# A nanobody against an SRPBCC family protein

The target is an SRPBCC family protein from Actinomycetota, possibly a single domain of it: MAESVKDSIDISATAEEIFDVATDFEKYPEWNPQIKKVKILETDEDGYATEVWFEVDAKVRKVKYTLEYDYSKWPKGYSWKLVEGDVKKLSGSYKFDEFEDVTDVTYQLSIDPGFSVPGFLKRQGEKQIVKGALEDLKKRVEKG

The starting nanobody, numbered sequentially along the chain rather than by an antibody scheme: EVQLVESGGGLVQAGGSLRLSCVASGITVETTILAWYRQPPGNERDWVATIMGSSTHYADSVKGRFTVSRDNAKNTLYLQMNSLEPEDTATYYCWDVGKFIWGQGTLVTVSS

The two are predicted to dock like this:
Amino acid sequence: MAESVKDSIDISATAEEIFDVATDFEKYPEWNPQIKKVKILETDEDGYATEVWFEVDAKVRKVKYTLEYDYSKWPKGYSWKLVEGDVKKLSGSYKFDEFEDVTDVTYQLSIDPGFSVPGFLKRQGEKQIVKGALEDLKKRVEKG
Amino acid sequence: EVQLVESGGGLVQAGGSLRLSCVASGITVETTILAWYRQPPGNERDWVATIMGSSTHYADSVKGRFTVSRDNAKNTLYLQMNSLEPEDTATYYCWDVGKFIWGQGTLVTVSS
Repeated sequence: MAESVKDSIDISATAEEIFDVATDFEKYPEWNPQIKKVKILETDEDGYATEVWFEVDAKVRKVKYTLEYDYSKWPKGYSWKLVEGDVKKLSGSYKFDEFEDVTDVTYQLSIDPGFSVPGFLKRQGEKQIVKGALEDLKKRVEKG
Repeated sequence: EVQLVESGGGLVQAGGSLRLSCVASGITVETTILAWYRQPPGNERDWVATIMGSSTHYADSVKGRFTVSRDNAKNTLYLQMNSLEPEDTATYYCWDVGKFIWGQGTLVTVSS
């Protein structure tokens, strides 16, 4: 089966603390160096952002997309998918498995950039993105 | 800040050779998965070659004619293109797959 790429990391925080950092989208430019602009387009009745627009600096050009978020598994995780943008498909999820003061955070990602990418290269690119995202989140949660 | 700058393109006769360079900053080419892509006039970007650790991979259309390599001291990725054909005419791009970052491209024109 064609599958998304996933990886995990342990973060010394509760699932709710991690969830709150990961969904504070307007703060992303403070700790995600490629994310330049974020706009919250819609929120649910509890104030969580359900549609978020992003602009990512790919140097020669900017990459823009809008993601729709599903929080039905709060605080154990959430998922997202592409509404529209400069990629053909984009989906992913966080899963938070808390035990005592440590949470195992699993990040899953699948991207179709809209141009031909050999499968081995696509998976490797997704692995690098996933690893970087997990390391950045851990740093933000534990140190910031 | 990550930057990729391609150079070495130009006009060359069929059967000729060119070496393209991609100078990187903000990343280390030795540890980064980098790819060469090309965009023929009026067409979409096509994958050409990838370097990944000690492994290299090539599209079937260039296998045996093109060689990807790097110089870690100069933080530079190379594409040696031999036995060039008119179908190789394209703008060639260096791509950091993990950061989704492209260079600005360098034009290669192969005349018959």

Every structure described here, and every effect on binding, comes from computation and not from an experiment.

## The CDR3 loop

The first variant changes phenylalanine 100 to tyrosine in the binder's CDR3, and the predicted effect is positive. Phe100 rests against the target's loop residues Pro113 and Phe115. Tyr100 keeps Pro113 but exchanges Phe115 for Ile129, a helix residue, while the binder's Thr50 comes into contact with the target's Leu121.

Tyrosine retains the flat ring that suits these nonpolar neighbours and adds a hydroxyl at its tip. No hydrogen bond to the target appears for that hydroxyl, so the benefit may come from the way the ring sits. This variant becomes the working design.

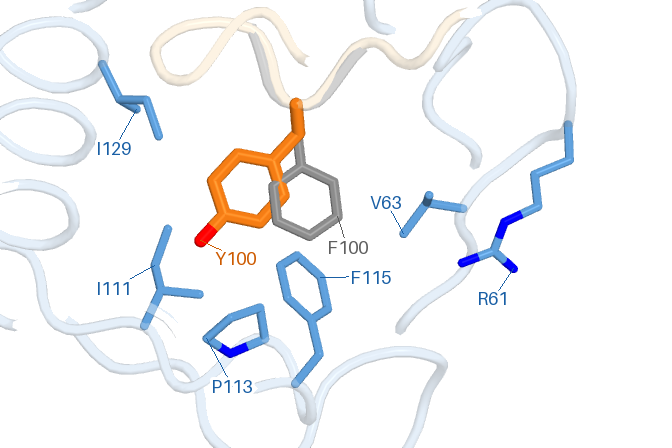
Phenylalanine 100 to tyrosine, with the old side chain in gray, the new one in orange, and target residues including Pro113, Phe115 and Ile129 in blue. Only one of the repeated predictions is pictured each time, with dashes for its possible hydrogen bonds; the description keeps to bonds found in a majority of the models.

Changing valine 97 to phenylalanine, also in CDR3, has a strongly negative predicted effect. Val97 lies against the target's helical residues Leu121 and Gly125, whereas the Phe97 variant cannot be placed on the target with confidence. Glycine has no side chain, so a neighbour can come very close to the helix backbone. A small valine seems to fit that spacing, and a benzyl group is probably too bulky. Val97 stays.

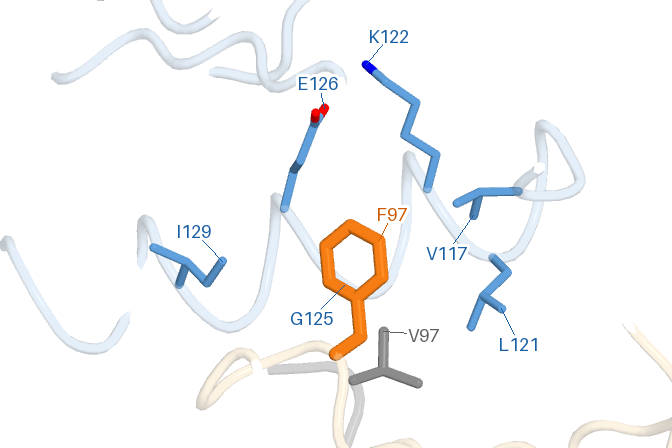
Valine 97 to phenylalanine, shown with the target's Val117, Leu121, Gly125 and Ile129.

Next door, the replacement of glycine 98 to leucine comes out positive in the prediction. Gly98 only grazes the target's Gly125, Gln128 and Ile129. Leu98 makes solid contact with Gly125 and Gln128, plausibly covering helix surface that glycine leaves open.

Other contacts shift as well. The binder's Glu1 moves its salt bridge from the target's Lys59 to Lys36, and its Val2 forms backbone-to-backbone hydrogen bonds with Asp57 and Lys59. Meanwhile the binder's Thr50 loses Phe120 and its Val97 loses Gly125. The gain may therefore reflect both the new side chain and a resettling of the whole binder. Leu98 joins Tyr100 in the working design.

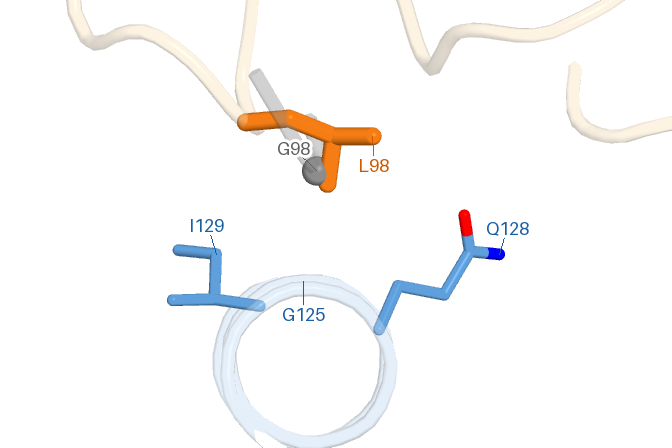
Glycine 98 to leucine, beside the target's Gly125, Gln128 and Ile129.

## CDR1 and position 99 of CDR3

In CDR1, isoleucine 33 to valine gives a large negative predicted effect. Ile33 leans on the target's Gln124 and Gln128, which lie a turn apart on the helix. With Val33, the model finds no reliable arrangement of the complex. Glutamine has a polar tip but a hydrocarbon stem that a nonpolar side chain can rest against. Valine is just one carbon smaller than isoleucine, which suggests that the fit here depends on exact reach and shape. The working design keeps Ile33.

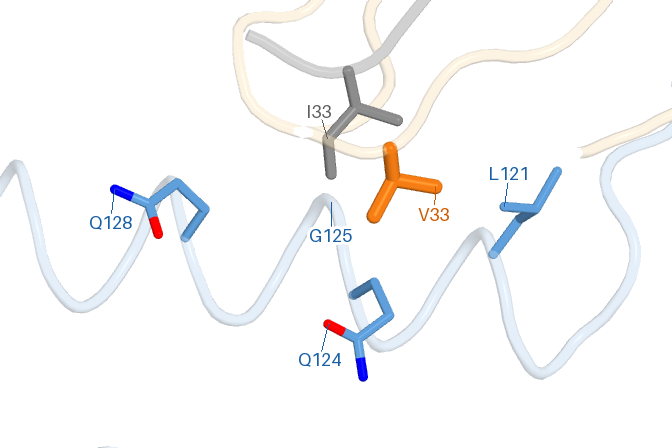
Isoleucine 33 to valine, with the target's Leu121, Gln124, Gly125 and Gln128.

For lysine 99 to asparagine, in CDR3, the predicted effect is sharply negative. In the starting design, Lys99 contacts the target's Gln34 and hydrogen-bonds to it through the binder's backbone, but in the working design it only brushes Gln34, Val56 and Val63. The Asn99 variant has no dependable placement on the target.

Such light contacts do not explain so large a loss. Asparagine has distinctive backbone preferences and might alter the loop that carries Leu98 and Tyr100, though that is conjecture. The replacement is dropped.

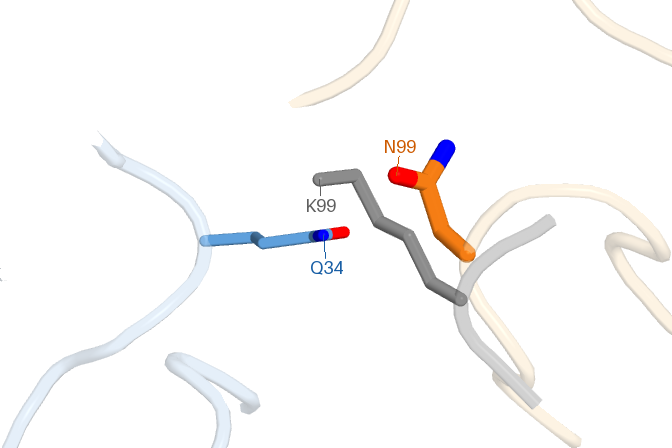
Lysine 99 to asparagine near the target's Gln34, with the variant laid onto the earlier design's pose.

Back in CDR1, alanine 35 to isoleucine is also strongly negative in its predicted effect. Ala35 is in marginal contact with the target's Leu121, and with Ile35 the position of the binder becomes uncertain. A larger hydrophobic group beside a leucine looks reasonable, but a faint contact does not prove that there is room to fill. The branched side chain may crowd either the target or the binder's own neighbouring residues. Ala35 is retained.

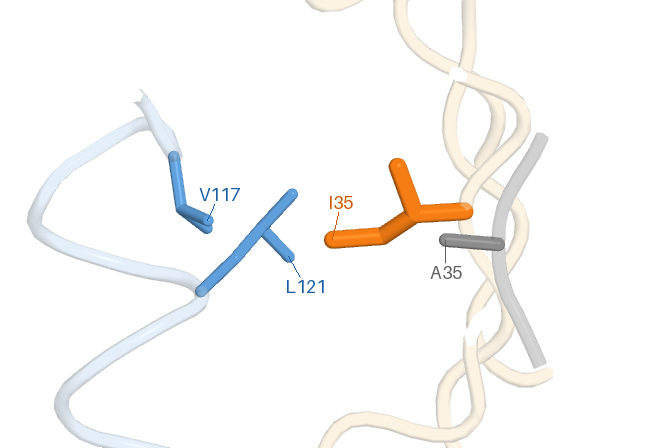
Alanine 35 to isoleucine, next to the target's Val117 and Leu121.

Another variant takes isoleucine 33 to leucine, with a markedly negative predicted effect. Where Ile33 spans the target's Gln124 and Gln128, Leu33 contacts Leu121 and Gln124, one turn earlier along the helix. The binder also loses the salt bridge from its Glu1 to Lys36 and the backbone hydrogen bonds from its Val2 to Asp57 and Lys59.

Leucine and isoleucine are isomers that branch at different points, so the right size and hydrophobicity are apparently not enough. A different shape here may tilt the binder and loosen its N-terminus. Ile33 remains.

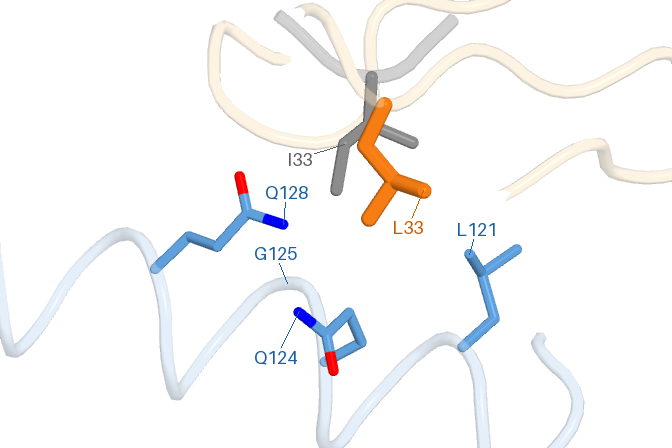
Isoleucine 33 to leucine, against the target's Leu121, Gln124, Gly125 and Gln128.

## CDR3 positions 99 and 100

With lysine 99 to arginine, the predicted effect is essentially neutral. Arg99 makes firmer contact with the target's Gln34 than Lys99 does. Both side chains are long, flexible and positively charged, and neither forms a salt bridge with the target, which may be why they are interchangeable. Closer contact with Gln34 does not by itself bring a gain, and the working design is unchanged.

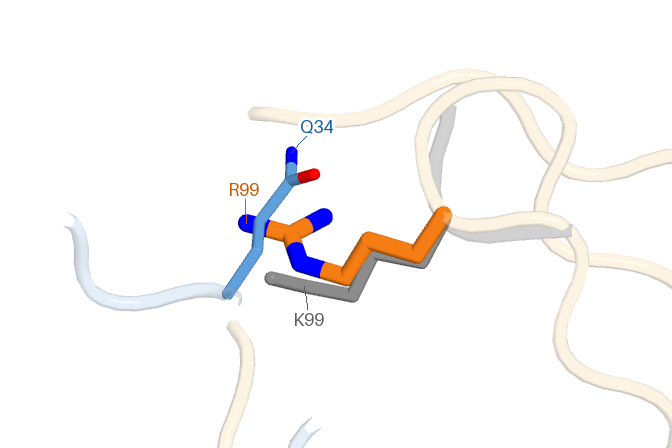
Lysine 99 to arginine, shown with the target's Gln34.

Changing lysine 99 to threonine has a positive predicted effect. Thr99 settles against the target's Gln34, in place of lysine's glancing contacts with Gln34, Val56 and Val63. The binder's Glu1 also gains contact with the target's Asp57, including a backbone hydrogen bond.

Contact with Gln34 is unlikely to be the whole reason, since arginine makes it too. Nor is being short and uncharged sufficient, given the result with asparagine. Threonine branches close to the backbone and may hold CDR3 in a shape that seats the rest of the binder better. Thr99 is carried forward with Leu98 and Tyr100.

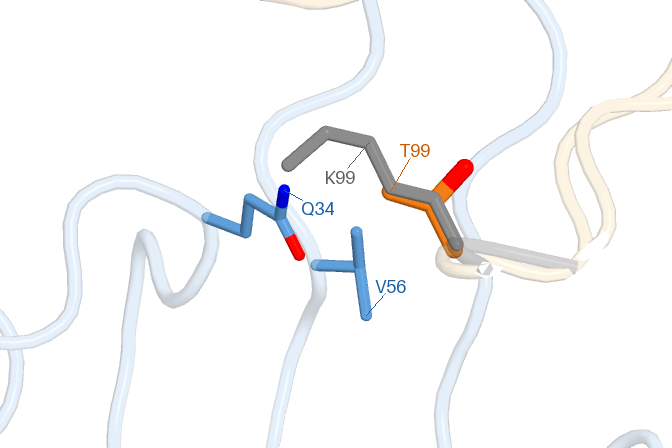
Lysine 99 to threonine, with the target's Gln34 and Val56.

The predicted effect of tyrosine 100 to methionine is large and negative. By this stage, the binder's Tyr100 occupies a nonpolar site formed by the target's strand residues Val63 and Ile111 and loop residues Val87 and Pro113. The Met100 variant yields no trustworthy model of the complex. Methionine is hydrophobic and fairly long, but its thin, flexible chain probably cannot stand in for a broad, rigid ring. Tyr100 stays.

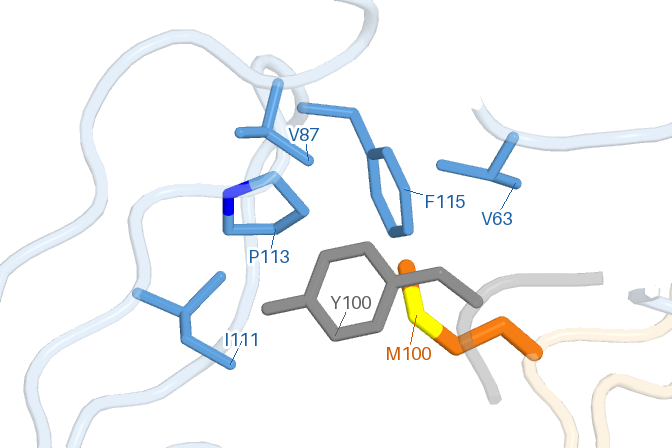
Tyrosine 100 to methionine, among the target's Val63, Val87, Ile111, Pro113 and Phe115.

Returning tyrosine 100 to phenylalanine, the starting residue, is strongly negative in the prediction. Phe100 keeps the target's Ile111 and picks up Ile129, but gives up Val63, Val87 and Pro113. The binder's Glu1 parts from the target's Asp57, losing the backbone hydrogen bond along with a close approach of two negative charges.

This variant isolates the hydroxyl, and removing it costs more now than adding it gained at first. With Leu98 and Thr99 present, the loop may rely more on the full length of tyrosine to position the ring, although the contacts still show no hydrogen bond from the hydroxyl to the target. The reversal is not adopted.

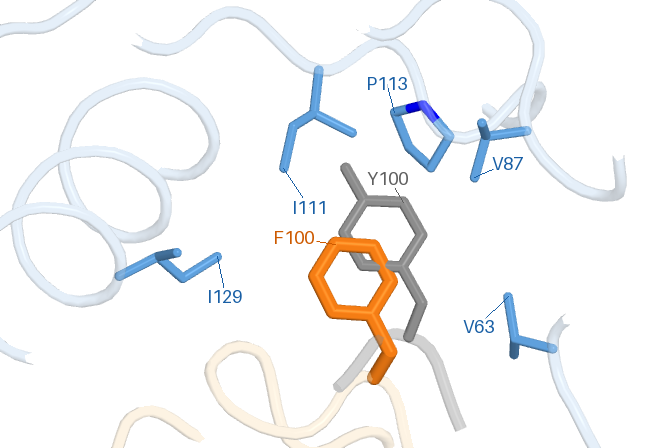
Tyrosine 100 to phenylalanine, with the target's Val63, Val87, Ile111, Pro113 and Ile129.

## The helix face and the site around position 100

In CDR2, threonine 50 to arginine produces a large negative predicted effect. Thr50 touches the target's Leu121, and with Arg50 the model no longer settles on a credible complex. This part of the helix presents the nonpolar Phe120 and Leu121. A long, charged side chain would probably be cramped there and cut off from water, with no acidic partner to compensate. The working design keeps Thr50.

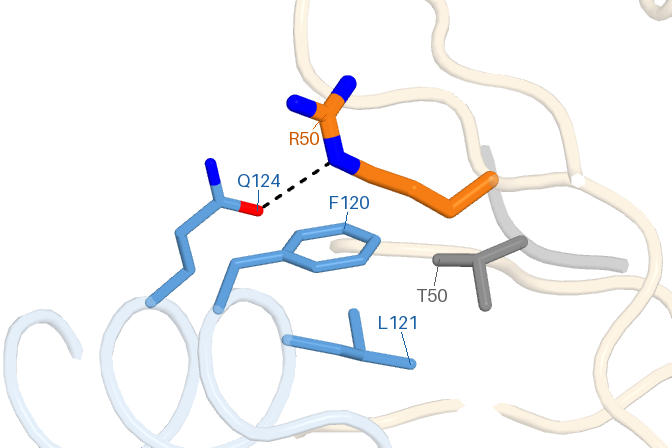
Threonine 50 to arginine, facing the target's Phe120, Leu121 and Gln124.

For tyrosine 100 to isoleucine, the predicted effect is heavily negative. Tyr100 reaches the target's Val63, Val87, Ile111 and Pro113, while the Ile100 variant cannot be positioned reliably. Isoleucine matches the nonpolar character of the site, but it is short and carries its bulk near the backbone, so it likely leaves much of the space empty. The replacement is set aside.

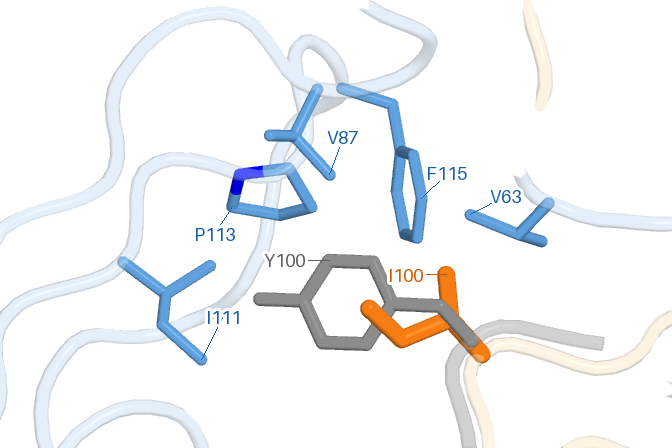
Tyrosine 100 to isoleucine, shown with the target's Val63, Val87, Ile111, Pro113 and Phe115.

Taking isoleucine 33 to threonine in CDR1 leads to a steeply negative predicted effect. Thr33 forms a hydrogen bond with the target's Gln128, replacing isoleucine's close fit against Gln124 and Gln128. Nearby, the binder's Thr50 loses Leu121, and the contact with Gly125 passes from the binder's Leu98 to its Val97.

A hydroxyl is a natural partner for glutamine, but both groups can also hydrogen-bond with water, so the new bond may be worth little. Together with valine and leucine, this result suggests that the particular shape of isoleucine is what suits the helix. Ile33 is kept.

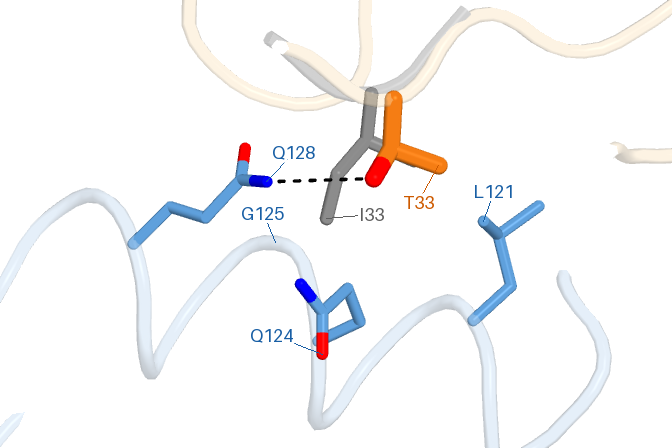
Isoleucine 33 to threonine, beside the target's Leu121, Gln124, Gly125 and Gln128.

The variant with tyrosine 100 to leucine shows a strongly negative predicted effect. Tyrosine's contacts with the target's Val63, Val87, Ile111 and Pro113 give way to a complex too uncertain to interpret. Like methionine and isoleucine, leucine offers hydrophobicity without a ring, and it presumably lacks the reach and flat face that the site accommodates. Tyr100 remains in the working design.

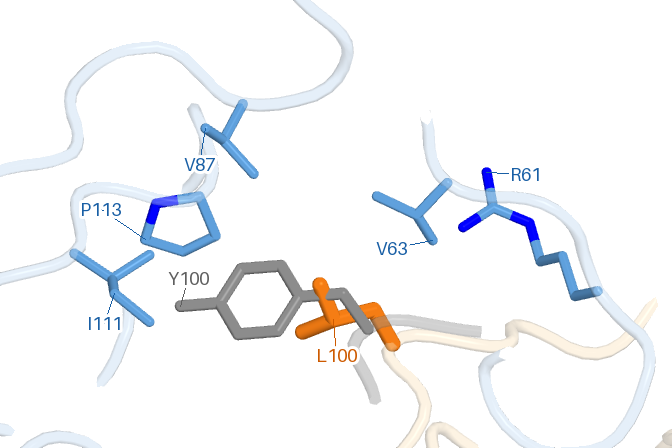
Tyrosine 100 to leucine, with the target's Arg61, Val63, Val87, Ile111 and Pro113.

## The whole interface

The best design overall carries glycine 98 to leucine, lysine 99 to threonine and phenylalanine 100 to tyrosine. Its predicted effect on binding relative to the start is large and positive, and its interface is modelled with confidence.

Its sequence is: EVQLVESGGGLVQAGGSLRLSCVASGITVETTILAWYRQPPGNERDWVATIMGSSTHYADSVKGRFTVSRDNAKNTLYLQMNSLEPEDTATYYCWDVLTYIWGQGTLVTVSS

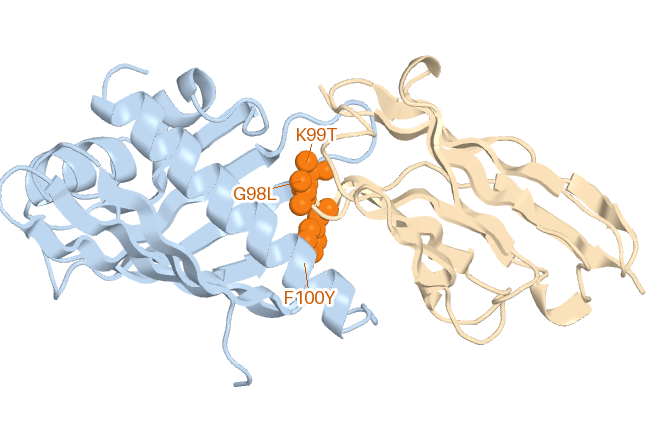
The final complex, with the target in pale blue, the binder in pale orange and the side chains that differ from the start as orange spheres.

The predictions favor tyrosine at binder position 100, in the site formed by the target's Val63, Val87, Ile111 and Pro113. Neither phenylalanine nor the aliphatic residues tried can replace it. Beside it, they favor threonine at 99 against Gln34, and leucine at 98 over Gly125 and Gln128.

Along the target's helix, the predictions favor isoleucine at binder position 33 against Gln124 and Gln128, and compact side chains around Leu121: Ala35, Thr50 and Val97.

Other modelled contacts involve binder positions that are never varied, so their preferences remain untested. The binder's Tyr37, Trp95 and Trp102 gather around the target's Phe115, with Tyr37 also hydrogen-bonding to the backbone of Ser116. Its Trp47, Met52 and His57 surround Phe120, and its N-terminus runs along the loop from Asp57 to Lys59. Like charges remain close between the binder's Glu1 and the target's Asp57, and between the binder's Arg45 and the target's Arg61.

The predictions argue against added bulk at 35 or 97, a long charged side chain at 50, asparagine at 99, and even conservative replacements of Ile33 or Tyr100. Overall, they favor closely fitting, mostly nonpolar side chains, whose shape seems to matter more than hydrophobicity alone.